Side-chain edits in a minibinder against a NUDIX domain protein

The target was a NUDIX domain-containing protein from Actinomycetota.

Target sequence: MAGSRETDGNKEQAADGARSEVRAAGGVISRGAGTDLELVIVHRPRYDDWTFPKGKAESGETDEQTAHREVLEETGFDCELGEELPSVTYRDHKNRSKIVRYWEMTIRSGVFEANDEVDILEWVSAAEAGERLTYDHDVDVLSAFLTLVSER

Starting minibinder sequence: MMSLAEQREAIKQRLKITREEYHKAKRAVRGDPELEKAVFREYKRVFGRLFAALEELKRREEEERRRQ

The predicted pose of the binder on its target:
């Protein structure tokens, strides 16, 4: 067999895969600790779903900038980003591969006002979040967040 | 008998395994919407029980710290 084991160097870092994915970022906003821990879930009237705040990256943004901007736009909260949580990949409503990066977030300032993207925002317990979140990839993010905070 | 810290680590490992087993089960039933719903519902139930156990353990750790 003429198969060579030699590689052409660093071709596997090529960005061809990146063009096929929708990049998004968001956050798990929390307050309190222990049994008083609460976190934010949002309702999107377009999809009639409950999820974490997030949105698509814009040209020239880092994913951290996307996370901060989208959370501010959707929730009204200006948040400080903490640790990054494991990202999730799924197919969006247009059947495109979407990767979403998430950060822990705490509120520095702001108030929620209903808007075209998000009409309801709720502070919920971790258990209620697990029951209310619509998508399994959001439950995966929740699990990673709760594992992280249990270490503190 | 396991310490509270050891119990916490065990619950965290069960959470990780539960997530892994869910995704495995989801792949096995792919294409059957009713089975997919049932698998997700079971994931949420097991997740909820494990998290409740983790919260109770954290409360007990706080009580033990205060007594020491």
């Amino acid at each position: 067999m003429a198969g060579s084991r030699e590689t052409d160097g660093n071709k596997e870092q090529a960005a061809d895969g990146a063009r096929s994915e929708v990049r998004a970022a968001g956050g798990v906003i929390s307050r309190g600790a222990g049994t008083d821990l609460e976190l934010v879930i949002v309702h999107r009237p377009r999809y009639d779903d409950w999820t974490f705040p997030k949105g698509k990256a814009e040209s020239g943004e880092t994913d951290e900038q996307t996370a901060h901007r989208e959370v501010l736009e959707e929730t009204g909260f200006d948040c400080e980003l903490g640790e990054e949580l494991p990202s999730v990949t799924y197919r969006d409503h247009k059947n495109r591969s979407k990767i979403v990066r998430y950060w822990e977030m705490t509120i520095r300032s702001g108030v929620f006002e209903a808007n075209d993207e998000v009409d309801i925002l709720e502070w919920v317990s971790a258990a209620e979040a697990g029951e209310r979140l619509t998508y399994d990839h959001d439950v995966d993010v929740l699990s990673a967040f709760l594992t992280l905070v249990s270490e503190r | 008998m396991m310490s509270l810290a050891e119990q916490r680590e065990a619950i965290k490992q069960r959470l990780k395994i539960t997530r892994e087993e869910y995704h495995k089960a989801k792949r096995a039933v792919r294409g059957d919407p009713e089975l997919e719903k049932a698998v997700f519902r079971e994931y949420k139930r097991v997740f909820g029980r494990l998290f409740a156990a983790l919260e109770e353990l954290k409360r007990r750790e706080e009580e033990e710290r205060r007594r020491q």

All structures and binding effects described here were computed from models of the complex, and none was measured.

The first mutant put leucine in place of Phe40 and arginine in place of Leu54, both in the binder's second helix. Predicted binding was greatly reduced. Phe40 had rested against the target's Thr134, Tyr135, Asp136 and Val139, and Leu54 against its Ser150. Leucine offers less surface than an aromatic ring, and arginine adds charge at a packing site, but the mutant could not be placed reliably, leaving the cause open.

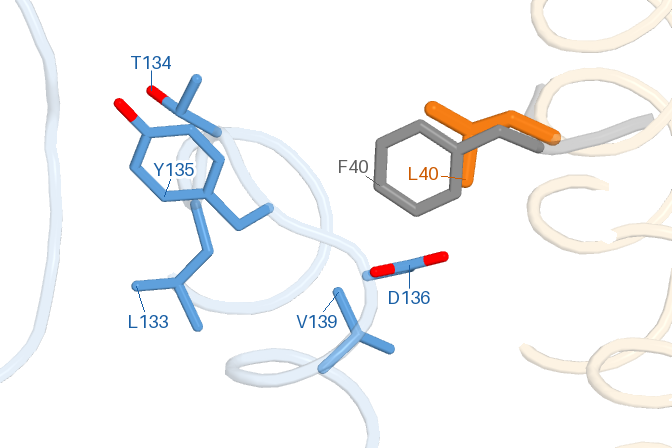
Leucine in place of Phe40, overlaid on the earlier pose near the target's Thr134, Tyr135, Asp136 and Val139, with the old side chain gray, the new one orange and target residues blue. Throughout, dashed lines are the polar contacts of just the one model drawn; the discussion ignores those that don't recur across predictions.

Again from the starting design, the binder received methionine in place of Arg19, glutamate in place of Pro33 and tryptophan in place of Lys58. Predicted binding was improved. Lys58 had only grazed the target, whereas the broad tryptophan ring settled against its loop residues Gly34 and Leu37, a plausible source of the gain. Met19 lay against the target's Asp140 as arginine had, and position 33 made no lasting contact. The binder's Arg8 also gained a hydrogen bond to the backbone of the target's Ser150. All three edits were carried forward, their separate contributions unknown.

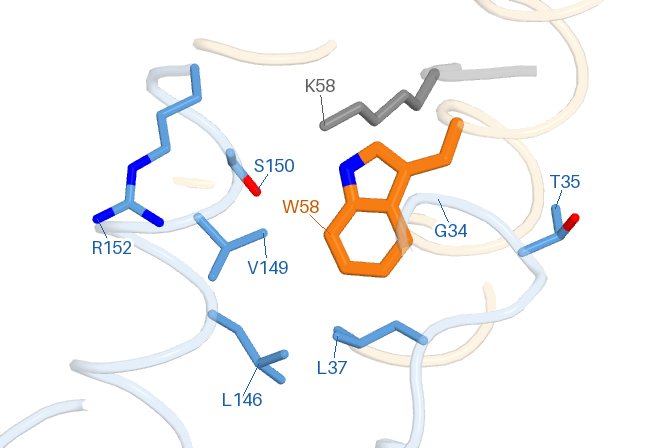
Tryptophan in place of Lys58, with the target's Gly34, Leu37 and Ser150.

With glutamate in place of Arg8, tyrosine in place of Lys44 and aspartate in place of Glu55, the next mutant scored far below the best design so far. Arg8 and Lys44 had donated hydrogen bonds to the target backbone, at Ser150 and at Glu131 and Leu133 respectively, while Glu55 had hardly engaged it. Positively charged tips suit exposed backbone oxygens, so their loss may have mattered, although no trustworthy pose emerged to show it.

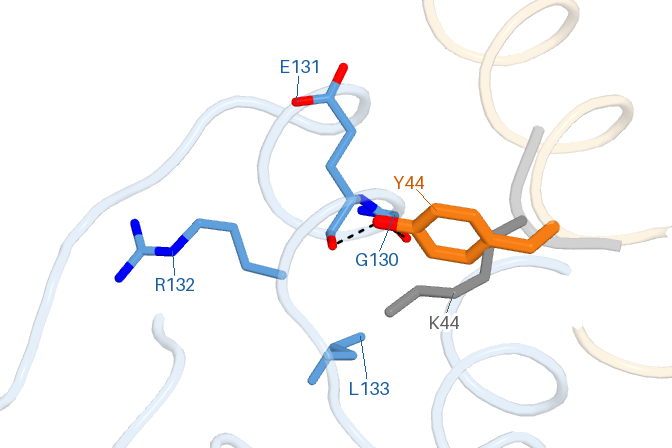
Tyrosine in place of Lys44, near the target's Glu131 and Leu133.

Valine in place of Lys12 and glutamine in place of Arg14, in the binder's first helix, were favored by the calculation and kept. Lys12 had reached across the target's Thr147, Ser150 and Glu151, forming a salt bridge with the glutamate. Valine packed against Thr147, and the binder's Lys16 took over the bridge. Position 14 had no steady contact either way. A compact side chain may have suited the threonine's methyl group, though neither edit was tested alone.

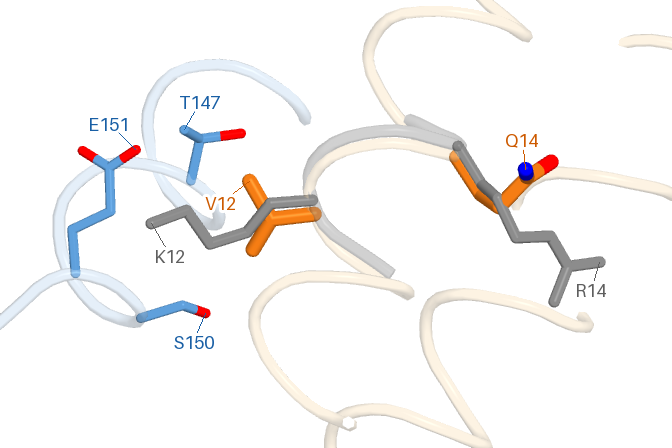
Valine in place of Lys12 and glutamine in place of Arg14, with the target's Thr147, Ser150 and Glu151.

The next mutant carried valine in place of Phe51, in the second helix. Predicted binding was much stronger, and this became the best design so far. The ring had lain against the target's Ala127, Leu142 and Leu146. Valine gave up Leu142, kept the others and added Ala126, while the binder's Phe47 gained contact with the target's Gly130. The ring had probably been too bulky for this nonpolar patch, and a smaller group may have let the helices sit closer.

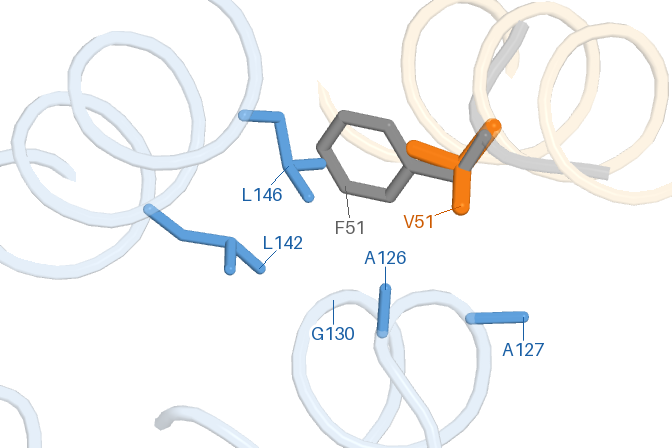
Valine in place of Phe51, among the target's Ala126, Ala127, Leu142 and Leu146.

Isoleucine in place of Leu15, glycine in place of Lys26 and arginine in place of Phe47 together left predicted binding far weaker. Phe47 had covered the target's Gly130, Val139, Leu142 and Ser143, but arginine retained only Val139. Glycine removed a salt bridge to the target's Asp136, and position 15 remained marginal. A charge on a mostly nonpolar surface, the lost bridge and glycine's poor fit in helices could each have contributed.

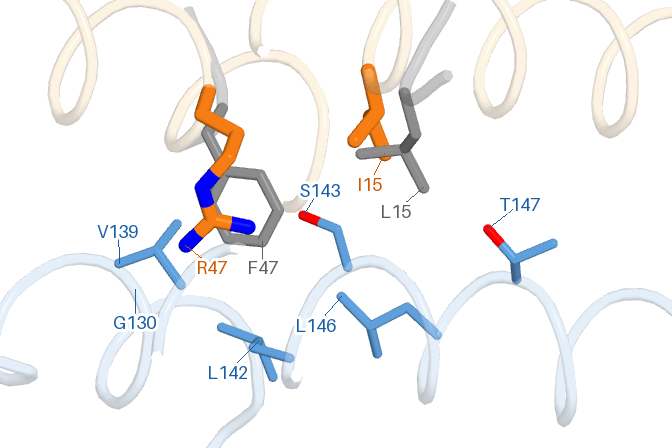
Arginine in place of Phe47 and isoleucine in place of Leu15, with the target's Gly130, Val139, Leu142 and Ser143.

A mutant with glutamate in place of Lys16 and asparagine in place of Glu55 scored about level with the best design so far and was not kept. It lost the salt bridge to the target's Glu151 and a hydrogen bond that Glu55 had by then formed with the backbone of the target's Ala127. The binder's Phe47 picked up the target's Leu146. Polar contacts at an interface's edge compete with water, which may explain their small worth here.

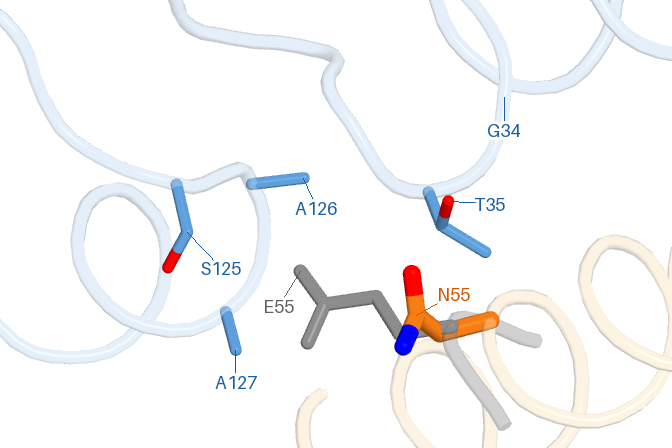
Asparagine in place of Glu55, near the target's Gly34, Thr35 and Ala127.

The calculation disfavored asparagine in place of Arg8 combined with isoleucine in place of Tyr43. Tyrosine had done two jobs, packing on the target's Val139 and hydrogen bonding to its Asp140, and isoleucine did neither. Asparagine only brushed the target's Ser150, and the Lys16 salt bridge disappeared. New contacts from the binder's Leu15, Met19 and Glu55 apparently did not compensate for the shorter reach at both edited positions.

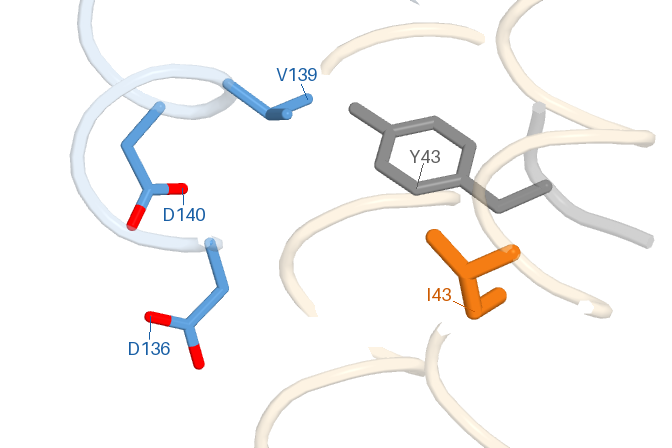
Isoleucine in place of Tyr43, with the target's Asp136, Val139 and Asp140.

Next came tyrosine in place of Phe40, phenylalanine in place of Lys44 and serine in place of Glu55. Predicted binding fell sharply. Tyr40 left the target patch from Thr134 to Val139, and Phe44 could not donate lysine's hydrogen bonds to the Glu131 and Leu133 backbone. Ser55 lost the bond to Ala127. Even the binder's unedited Tyr43 let go of Val139 and Asp140, suggesting that this whole region had loosened.

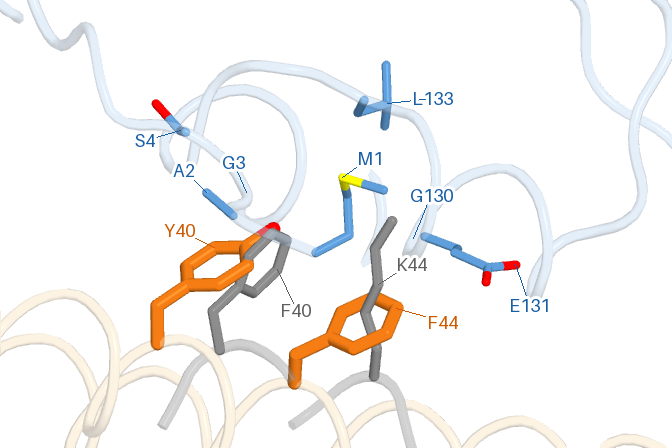
Tyrosine in place of Phe40 and phenylalanine in place of Lys44, with the target's Gly130, Glu131, Leu133 and N-terminal residues.

Aspartate in place of Glu62, near the end of the second helix, left predicted binding essentially unchanged. Glutamate had packed against the target's loop residue Thr35 and hydrogen bonded to its backbone and side chain. The shorter aspartate kept only the side-chain bond, so the other contacts seemed to add little. Glu62 stayed.

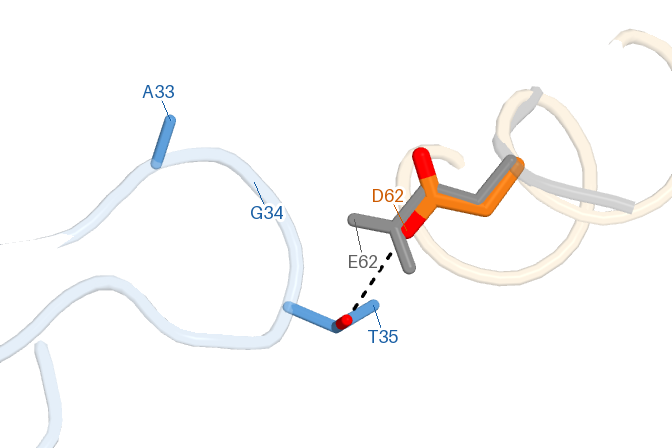
Aspartate in place of Glu62, beside the target's Gly34 and Thr35.

Another mutant combined methionine in place of Leu15, tyrosine in place of Lys16 and histidine in place of Tyr43. It scored below the best design so far. Met15 gained packing on the target's Leu146, and Tyr16 traded the Glu151 salt bridge for contact with Thr147. However, the smaller His43 scarcely reached Val139 and lost the hydrogen bond to Asp140. Both mutants lacking Tyr43 had thus lost ground despite added packing elsewhere, which pointed to that residue without isolating it.

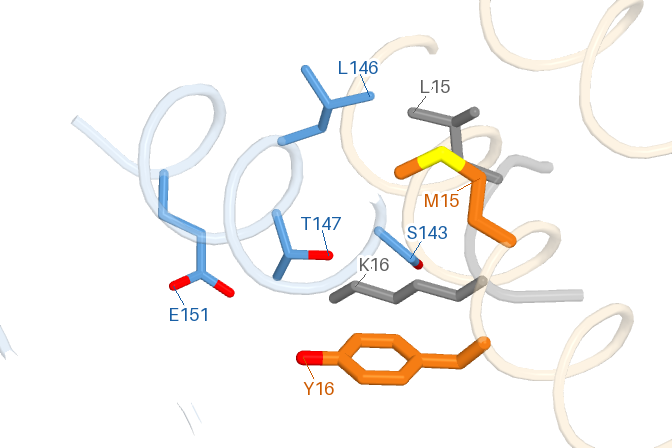
Methionine in place of Leu15 and tyrosine in place of Lys16, with the target's Leu146, Thr147 and Glu151.

With glutamine in place of Glu9, in the first helix, predicted binding stayed about the same. Glu9 had sat near the like-charged Glu151 of the target, and neutral glutamine made no steady contact. Water may already have screened the repulsion, and the edit was not adopted.

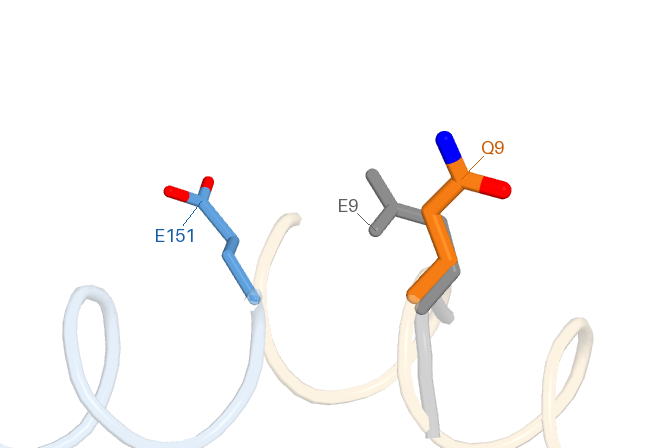
Glutamine in place of Glu9, near the target's Glu151.

Serine in place of Glu55, now on its own, was neither favored nor disfavored and was not kept. The hydrogen bond to the target's Ala127 backbone vanished, and the binder's Phe47 gained contact with Leu146, as with asparagine here. The earlier sharp fall in the mutant containing Ser55 therefore more likely came from positions 40 and 44.

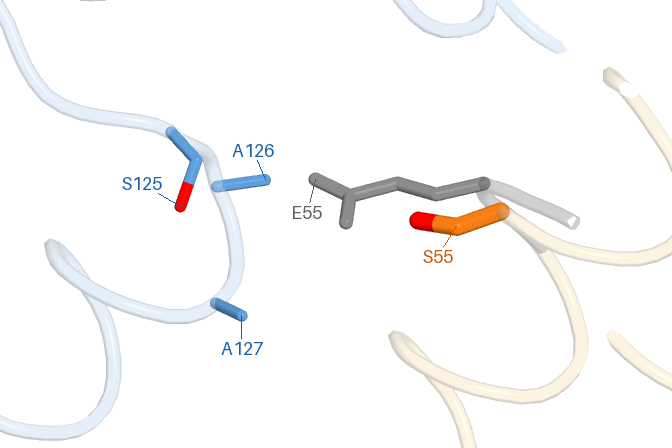
Serine in place of Glu55, near the target's Ala126 and Ala127.

Glutamine in place of Glu62 produced no clear change in predicted binding. Like aspartate, it held on to the side chain of the target's Thr35 while losing the backbone bond and packing. A hydroxyl can pair with either an amide or a carboxylate, so charge appeared unnecessary here. The design again kept Glu62.

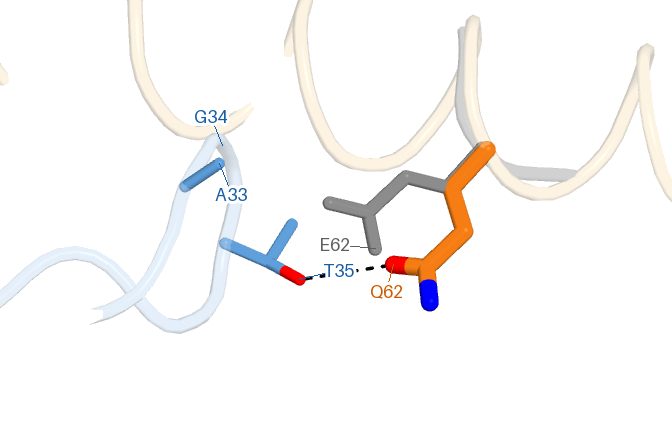
Glutamine in place of Glu62, beside the target's Gly34 and Thr35.

A mutant with serine in place of Leu15, glutamate in place of Phe40 and isoleucine in place of Glu62 was strongly disfavored. The binder adopted a different pose, with no steady contact from Glu40 or Ile62 and only a glancing one between Ser15 and the target's Leu72. In the old pose, glutamate would have brought negative charge beside the target's Asp136 while removing the ring's packing. That was a plausible cause, though the other edits may have shared in it.

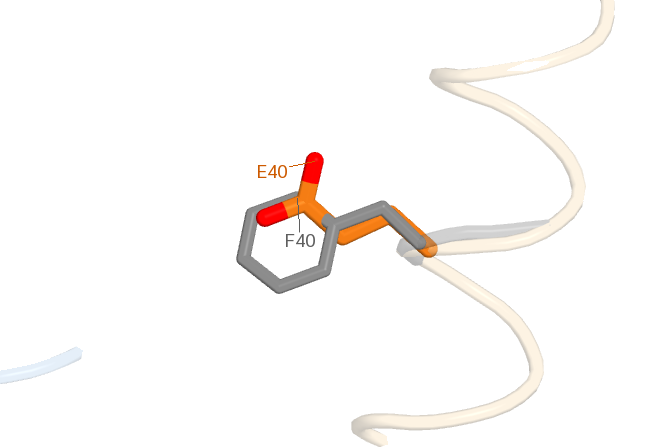
Glutamate in place of Phe40, with the old binder overlaid on the new pose and no target residue near enough to draw.

Histidine in place of Lys16 left predicted binding about where it had been and was not adopted. The salt bridge to the target's Glu151 disappeared with nothing replacing it. As with glutamate at this position, the result suggested that the bridge was dispensable.

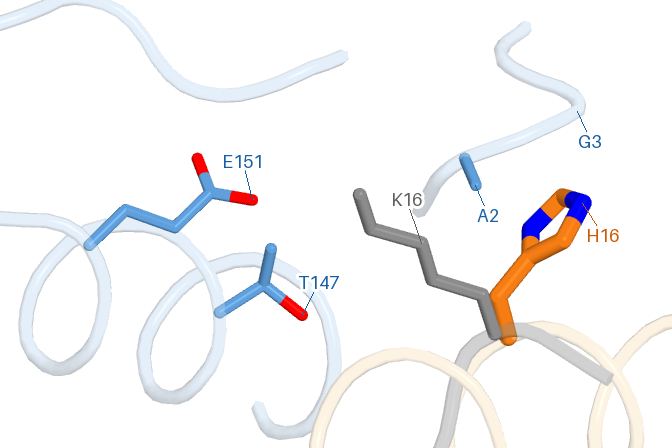
Histidine in place of Lys16, near the target's Thr147 and Glu151.

The best design overall was the one that introduced Val51, and it also carried Val12, Gln14, Met19, Glu33 and Trp58. Its predicted binding was far stronger than that of the starting design, with a confidently modelled interface.

Final sequence: MMSLAEQREAIVQQLKITMEEYHKAKRAVRGDEELEKAVFREYKRVFGRLVAALEELWRREEEERRRQ

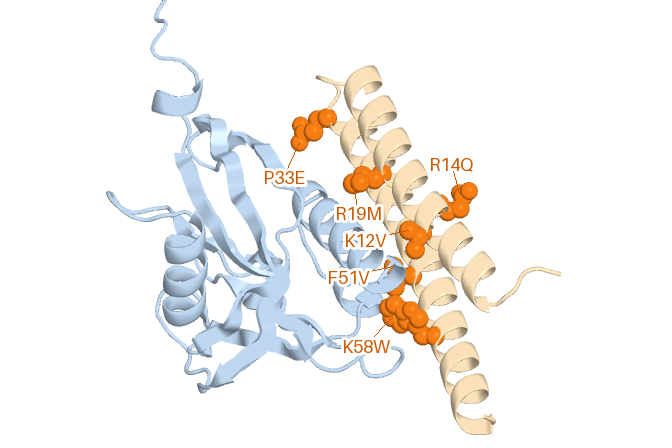
The final complex, with the target pale blue, the binder pale orange and side chains that differ from the start shown as orange spheres.

Against this target, the predictions favored well-fitted nonpolar packing from the binder's second helix. The clearest preference was for compact valine over phenylalanine at position 51, facing the target's Ala126, Ala127 and Leu146. The favored designs kept Phe40 against Thr134 to Val139, Phe47 over Gly130 and Leu142, and Tyr43 reaching both Val139 and Asp140. Tryptophan at 58, against the target's Gly34 and Leu37, and valine at 12, against its Thr147, each arrived in a favored combination.

Around that core, the favored designs retained the binder's Arg8 and Lys44 as donors to the target backbone, and its Tyr22, His23 and Lys26 as partners for the target's acidic Asp136 and Asp140. Binder positions 9, 16, 55 and 62 tolerated polar replacements without predicted gain. The calculations argued against bulk at 51 and, on evidence from combined edits only, against replacing Phe40, putting charge at 47, shortening Tyr43 or placing an aromatic ring at 44.